Designing a minibinder against a Psychrobacter KTSC domain

A tyrosine stood out from a helix of the target, a KTSC domain-containing protein from Psychrobacter. Together with a phenylalanine one turn away, it formed an aromatic patch on an otherwise largely acidic surface.

The target sequence was: MFLVIQNDTINLNDISRISKEGSTIKVYFISQSSAAVYEYDTESDASEVEYKIFKNLEEKKLVV

The starting binder, 92 residues long, was: SRNLERKIETVREIFEDNRDELTPEVQEELEEILDDLYELYPKIRALAAALGAAGGEDAELAAELAELISQAEKKIARFYDIFLSFRRAAAN

Folding the sequences together gives this model.
């Protein structure tokens, strides 16, 4: 299963943490020490993305 | 439609879709945010119209409009912070 975010496709099994910091989303990895950083125009844009990620993970975790 | 209007409608729909699962405290906090957003939005529309009538060249109107938009954006972000904090706690 994959997270599609901006121009990236990320293996969910490699994600250790996702956080929102102001208007950015950070994705942390098990396989590496550096995070991927995704910037948005506004904090509410980043909040909406974080919600969509959470909602999709919640639905797929229950089905998969 | 306007980006801000869509964002406000989105959080309203999230609230209504999840109303039954919210604690009274979270429901009250999210309702207060929604009330504030619905009060702000007509003011934002009025300022945008006034600025348009001034040809976009009224610096005080532009600053006031930007401030109210900033306030609305922060309230939308706060809605998501509260909602997601609640849903994460419930998932554990």
């Amino acid at each position: 299963m994959f997270l599609v975010i901006q121009n990236d496709t990320i293996n969910l099994n490699d994600i250790s943490r996702i956080s929102k910091e102001g208007s950015t989303i950070k994705v942390y990895f098990i396989s590496q020490s550096s995070a991927a950083v995704y910037e948005y125009d506004t904090e509410s844009d980043a909040s909406e993305v974080e919600y969509k990620i959470f909602k999709n993970l919640e639905e797929k975790k229950l089905v998969v | 439609s306007r980006n801000l209007e869509r964002k406000i409608e989105t959080v309203r729909e999230i609230f209504e879709d999840n109303r039954d699962e919210l604690t009274p405290e979270v429901q009250e906090e999210l309702e207060e945010i929604l009330d504030d957003l619905y009060e702000l939005y007509p003011k934002i529309r009025a300022l945008a119209a006034a600025l348009g009538a001034a040809g976009g060249e009224d610096a005080e109107l532009a600053a006031e409009l930007a401030e109210l938009i900033s306030q609305a954006e922060k309230k939308i972000a706060r809605f998501y912070d509260i909602f997601l904090s609640f849903r994460r706690a419930a998932a554990n």

Every structure and every change in binding came from computation, with nothing measured.

In the starting model, the binder met the target with its first and third helices. Binder residues Ile14, Tyr80, Phe83 and Leu84 surrounded that target tyrosine, Tyr51. To one side, the binder's Lys7 and Glu73 hydrogen-bonded to target Thr42 and Ser44. To the other, its Arg87 and Arg88 lay against target Phe54 and paired with nearby glutamates. Each new design was built from, and compared with, the best so far, called the working design. All replacements were in the binder.

1. Arg6→His with Leu84→Ile was predicted to impair binding. Position 6, in the first helix, lost its salt bridge to target Glu48, although binder Arg2 took up that partner. In the third helix, isoleucine touched target Glu50, Tyr51 and Phe54 as leucine had, but binder Arg88 lost its bridge to Glu50. Either replacement could have been responsible, and neither was kept.

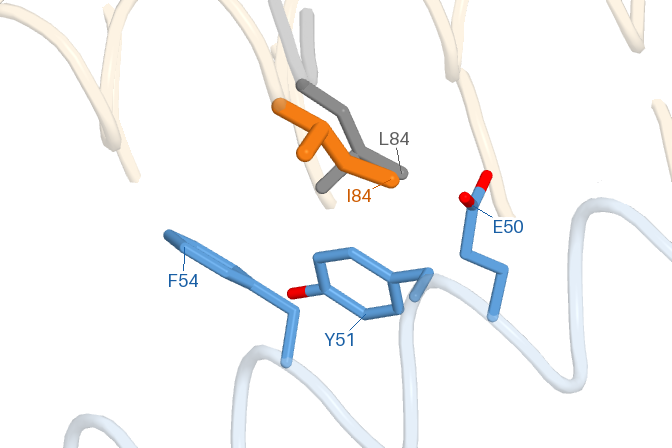
Leu84→Ile is shown beside target Glu50, Tyr51 and Phe54, with the old side chain gray, the new one orange and the target's residues blue. Dashes in these pictures mark polar contacts in a single prediction; the text goes by what most predictions agree on, which may be fewer bonds.

2. Leu84→His, on its own, was predicted to be severely damaging. Leucine had nestled against target Glu50, Tyr51 and Phe54, whereas the histidine variant could not be placed reliably on the target. A rigid, polar ring was probably a poor substitute for an aliphatic side chain in this hydrophobic spot.

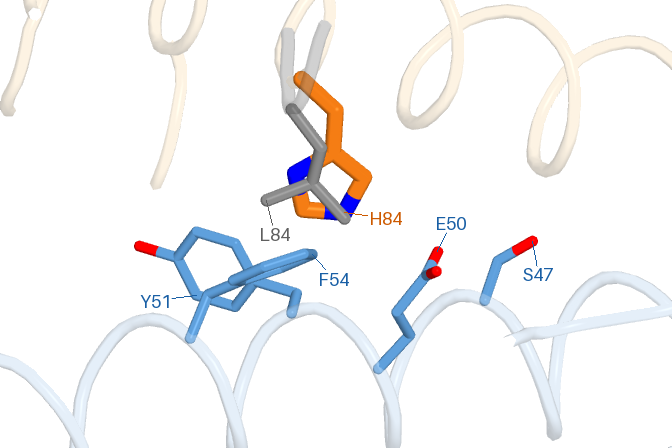
Leu84→His is shown with target Ser47, Glu50, Tyr51 and Phe54.

3. Together, Arg6→Ser, Tyr80→His and Leu84→Met were predicted to impair binding greatly. The original residues had supplied the bridge to target Glu48 and much of the cover over target Tyr51, with Tyr80 also lying along target Ser47 and Glu48. No trustworthy complex emerged. Disturbing the central packing was a plausible cause, and the starting binder remained the working design.

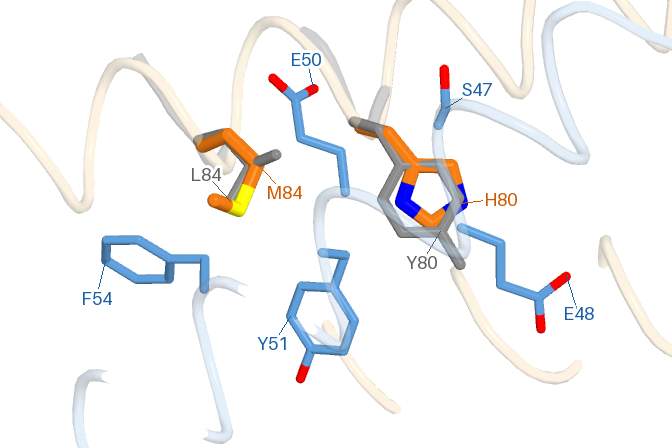
Tyr80→His and Leu84→Met are laid onto the earlier design's pose, beside target Ser47, Glu48, Glu50, Tyr51 and Phe54.

4. Thr10→Phe with Ala91→His was predicted to improve binding. In the first helix, threonine had only grazed target Glu48, while phenylalanine rested against Glu48, Tyr51 and Lys52. Near the end of the third helix, alanine had made no lasting contact, while histidine reached target Phe54 and Glu58 and hydrogen-bonded to the latter. Both rings seemed to extend the interface around the aromatic patch, though their shares could not be separated. This became the working design.

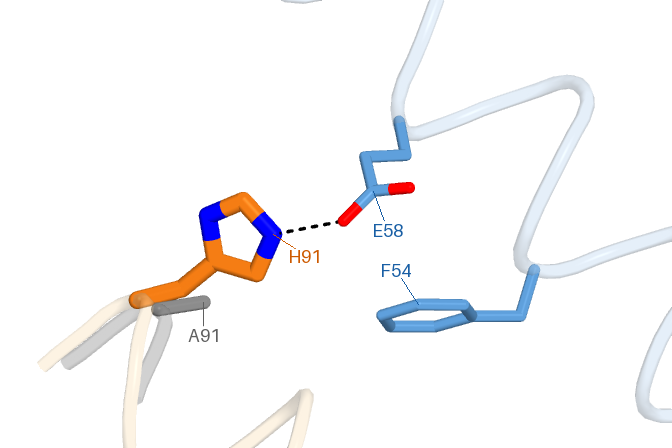
Ala91→His is shown with target Phe54 and Glu58.

5. The combination of Arg6→Leu, Glu73→Leu and Ala77→Ile was predicted to be highly damaging. Its position on the target was uncertain, so only the old contacts offered clues. Leucine could reproduce neither Arg6's bridge to target Glu48 nor Glu73's hydrogen bonds to target Thr42 and Ser44. Isoleucine may also have been too bulky where alanine had sat against target Glu43.

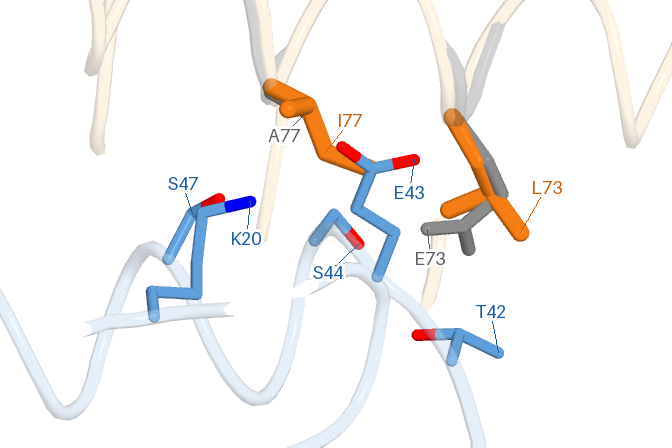
Ala77→Ile and Glu73→Leu are laid onto the earlier design's pose, near target Lys20, Thr42, Glu43, Ser44 and Ser47.

6. Ile76→Glu with His91→Ala was predicted to impair binding sharply. At position 76, in the third helix, packing against target Ser44 gave way to a hydrogen bond. Meanwhile binder Lys7 lost its bonds to target Thr42 and Ser44, and binder Glu73 lost its bond to Thr42. Alanine at 91 gave up target Phe54 and Glu58. The new hydrogen bond apparently could not repay losses at both ends of the interface.

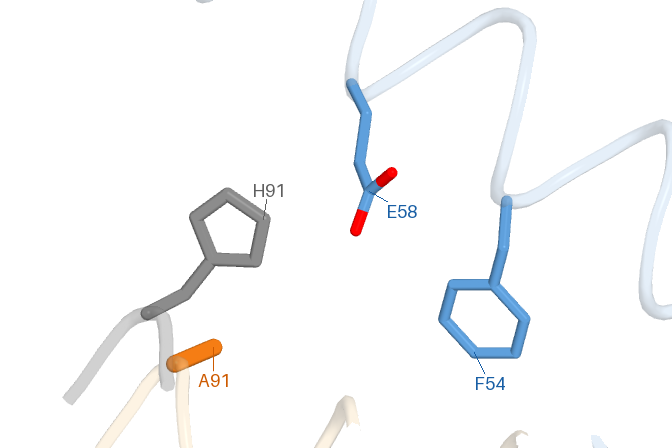
His91→Ala is shown with target Phe54 and Glu58.

7. Phe10→Tyr, Ile14→Lys and Glu73→Phe were together predicted to be very damaging, and they left no dependable model of the complex. Phe10 and Ile14 had given target Tyr51 nonpolar neighbours, and the replacements brought in a hydroxyl and a charge. Phenylalanine at 73 did the reverse, removing a polar partner from target Thr42 and Ser44. Any of these changes might have mattered.

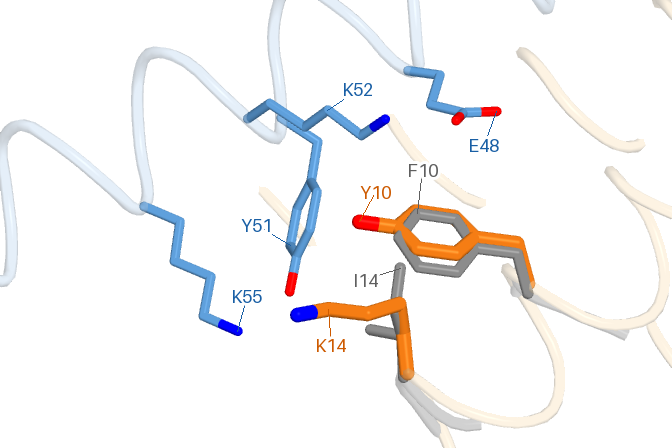
Phe10→Tyr and Ile14→Lys are laid onto the earlier design's pose, beside target Glu48, Tyr51, Lys52 and Lys55.

8. Arg6→Asn alone was predicted to be tolerated, leaving binding about the same. The salt bridge to target Glu48 disappeared, and asparagine found no stable partner. The bridge therefore seemed to be worth little, as is common for ion pairs exposed to water. That cast more suspicion on the replacements that had accompanied earlier changes at position 6. The working design kept its arginine.

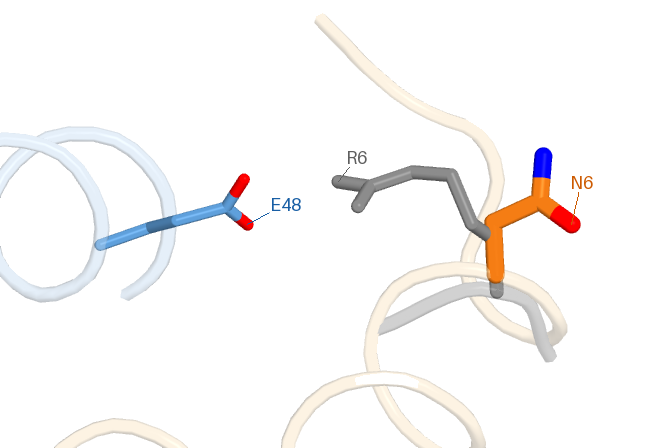
Arg6→Asn is shown with target Glu48.

9. Phe10→Ile with Arg87→Asp was predicted to impair binding. Isoleucine merely brushed target Glu48, losing the ring's reach to Tyr51 and Lys52. Arg87 had lain against target Phe54 and paired with Glu58, whereas aspartate paired with target Lys55 but put a negative charge near Glu58. Binder Leu84 also lost touch with Phe54, and binder His91 lost its hydrogen bond to Glu58. Reduced packing and charge repulsion may both have contributed.

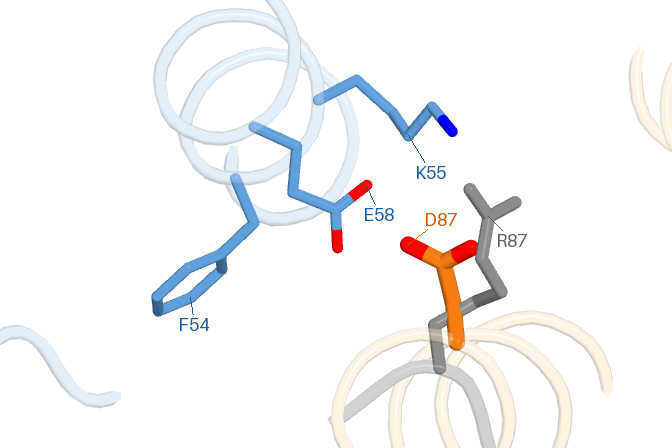
Arg87→Asp is shown with target Phe54, Lys55 and Glu58.

10. By itself, Glu73→Arg was predicted to be severely damaging. Arginine still touched target Thr42, but glutamate's hydrogen bonds to target Thr42 and Ser44 were gone. Binder Lys7 lost its bonds to the same residues and gained a bridge to target Glu48. This suggested that the carboxylate had both accepted hydrogen bonds and helped hold the lysine in place, jobs that a long, positive side chain could not do.

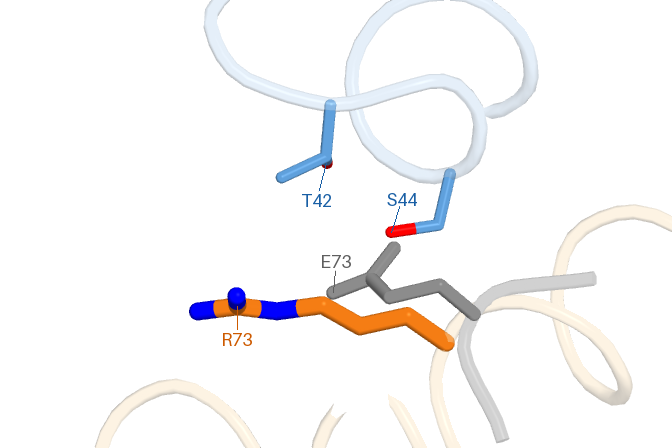
Glu73→Arg is shown with target Thr42 and Ser44.

11. Glu73→Gln with Tyr80→Met was predicted to impair binding greatly, and no convincing bound arrangement was found. Glutamine retained glutamate's size but removed the charge beside target Thr42 and Ser44. Methionine removed the broad ring that had covered target Ser47, Glu48 and Tyr51. This design could not show which loss counted for more.

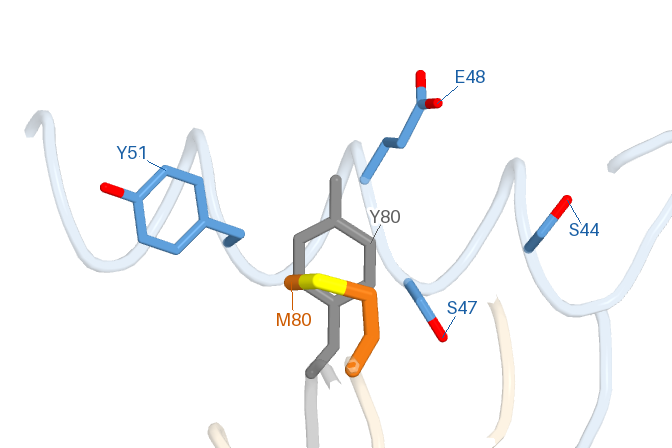
Tyr80→Met is shown with target Ser44, Ser47, Glu48 and Tyr51.

12. The single replacement Tyr80→Pro was predicted to be highly damaging. Proline kept contact with target Ser47 but no longer reached Glu48 or Tyr51. Binder Ala77 gained contacts with target Ser44 and Ser47, and binder Asp81 paired with target Lys20, while binder His91 parted from target Glu58. The missing ring probably mattered, although proline's tendency to distort a helix could have added to the harm.

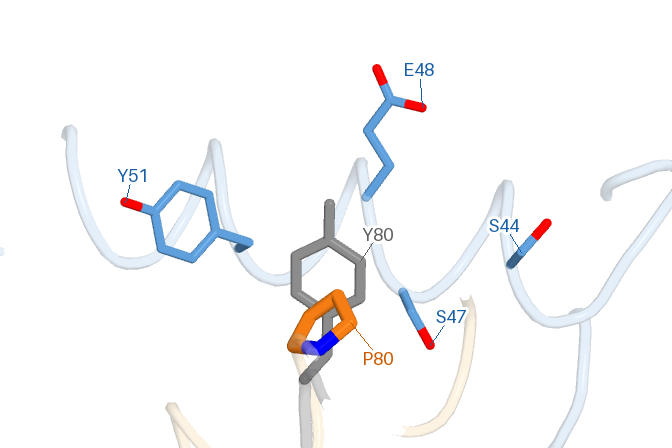
Tyr80→Pro is shown with target Ser44, Ser47, Glu48 and Tyr51.

13. Lys7→Arg, Ile14→Asn and Tyr80→Ile were jointly predicted to impair binding severely. Lys7 had bonded to target Thr42, Ser44 and Asp45, and Ile14 and Tyr80 had flanked target Tyr51. The new complex was too uncertain for its contacts to be read. Smaller side chains may have uncovered the tyrosine, and arginine, despite keeping the charge, may have fitted lysine's place poorly.

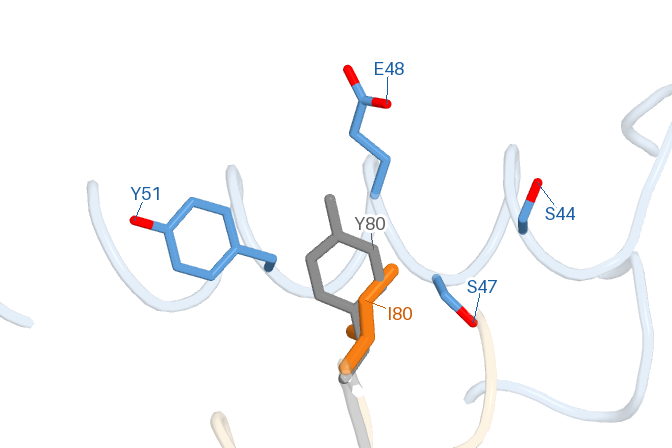
Tyr80→Ile is laid onto the earlier design's pose, beside target Ser44, Ser47, Glu48 and Tyr51.

14. Arg88→Glu was predicted to be damaging. Arginine had formed a salt bridge with target Glu50, whereas glutamate made no persistent contact. One helical turn along, binder His91 also lost its hold on target Glu58. An acidic side chain seemed ill suited to this acidic edge of the site, and the fourth design remained the working design.

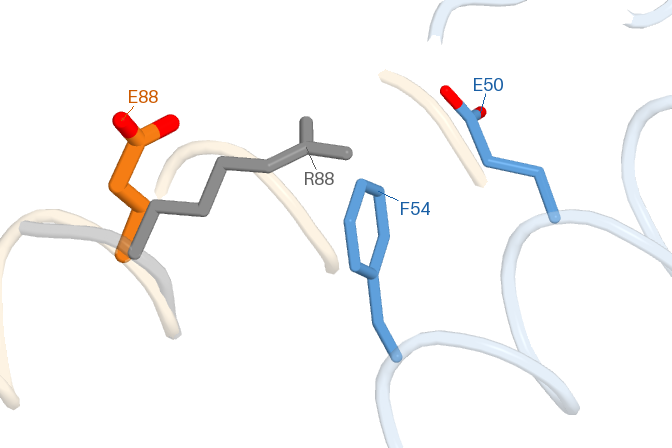
Arg88→Glu is shown with target Glu50 and Phe54.

15. Together, Asp20→Ala, Gln71→Glu and Arg87→Lys were predicted to be advantageous. Position 20, in the first helix, and position 71, in the third, had no regular contact with the target before or after. Lysine preserved arginine's contact with target Phe54 and its bridge to Glu58, while binder His91 shifted its packing from target Glu58 to Val64. These contacts did not clearly explain the gain. All three replacements passed into the working design.

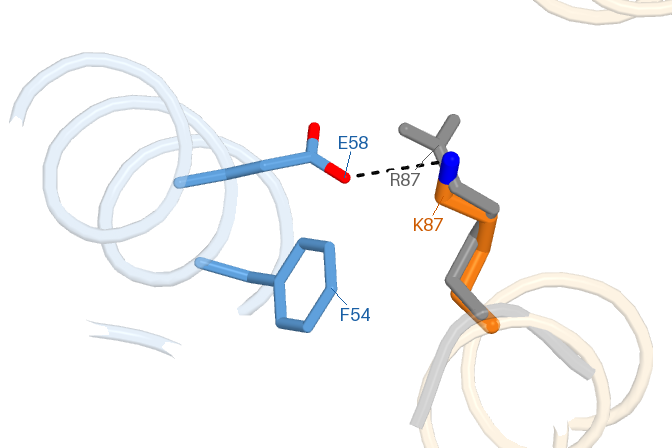
Arg87→Lys is shown with target Phe54 and Glu58.

16. Glu73→Asp alone was predicted to improve binding. Aspartate kept the hydrogen bonds to target Thr42 and Ser44, settled against Ser44 as well as Thr42, and added bonds to the backbone of target Glu43 and Ser44. Backbone NH groups at the start of a helix lack partners within it, and the shorter side chain probably positioned its carboxylate better to meet them. The replacement was kept.

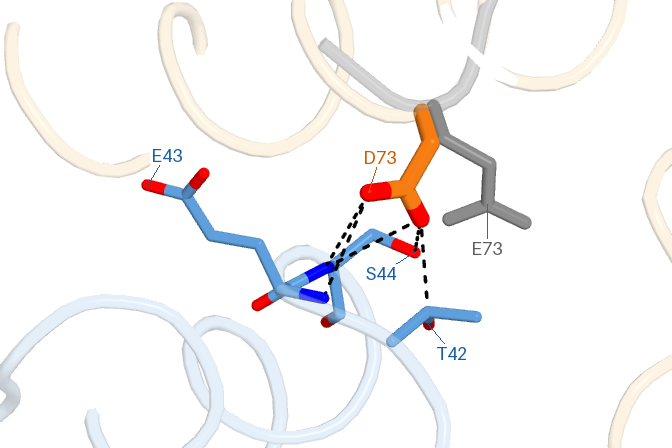
Glu73→Asp is shown with target Thr42, Glu43 and Ser44.

That last design was the best overall, and it was predicted to bind far better than the starting binder. It carried Thr10→Phe, Asp20→Ala, Gln71→Glu, Glu73→Asp, Arg87→Lys and Ala91→His. Its interface was modelled with confidence, with binder His91 now touching target Val63 and still hydrogen-bonding to target Glu58.

Its sequence was: SRNLERKIEFVREIFEDNRAELTPEVQEELEEILDDLYELYPKIRALAAALGAAGGEDAELAAELAELISEADKKIARFYDIFLSFKRAAHN

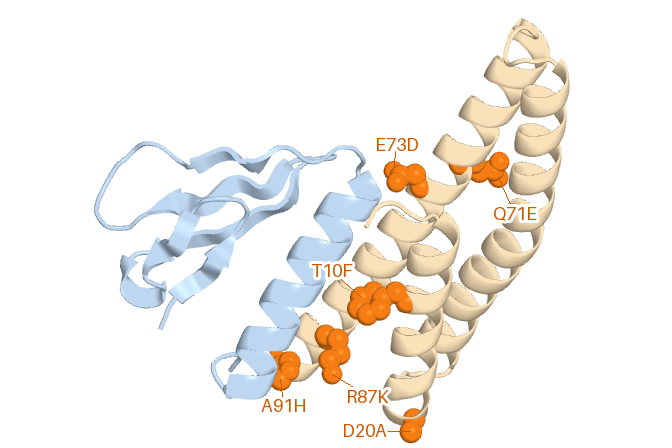
The whole final complex is shown with the target pale blue, the binder pale orange and the side chains that differ from the start as orange spheres.

So what did this target want from a binder? Around target Tyr51, the predictions favored aromatic and aliphatic side chains: the binder's Phe10, Ile14, Tyr80 and Leu84, alongside Phe83, which was never varied. Histidine at 84 and proline at 80 were each strongly disfavored. Every other design lacking Tyr80 also fared badly, though each carried further replacements.

At target Thr42 to Ser44, the predictions favored a carboxylate at binder position 73, with aspartate ahead of glutamate and with binder Lys7 sharing its partners. They argued against arginine at 73 and, from combined replacements only, against uncharged residues there or glutamate at 76.

Around target Glu50, Phe54 and Glu58, they favored long, positive side chains at binder positions 87 and 88, and a histidine at 91, whose gain came jointly with Phe10. An acidic residue was disfavored at 88, and probably at 87 too. Not every salt bridge was needed, however, since the one from binder Arg6 could be given up with little predicted change in binding.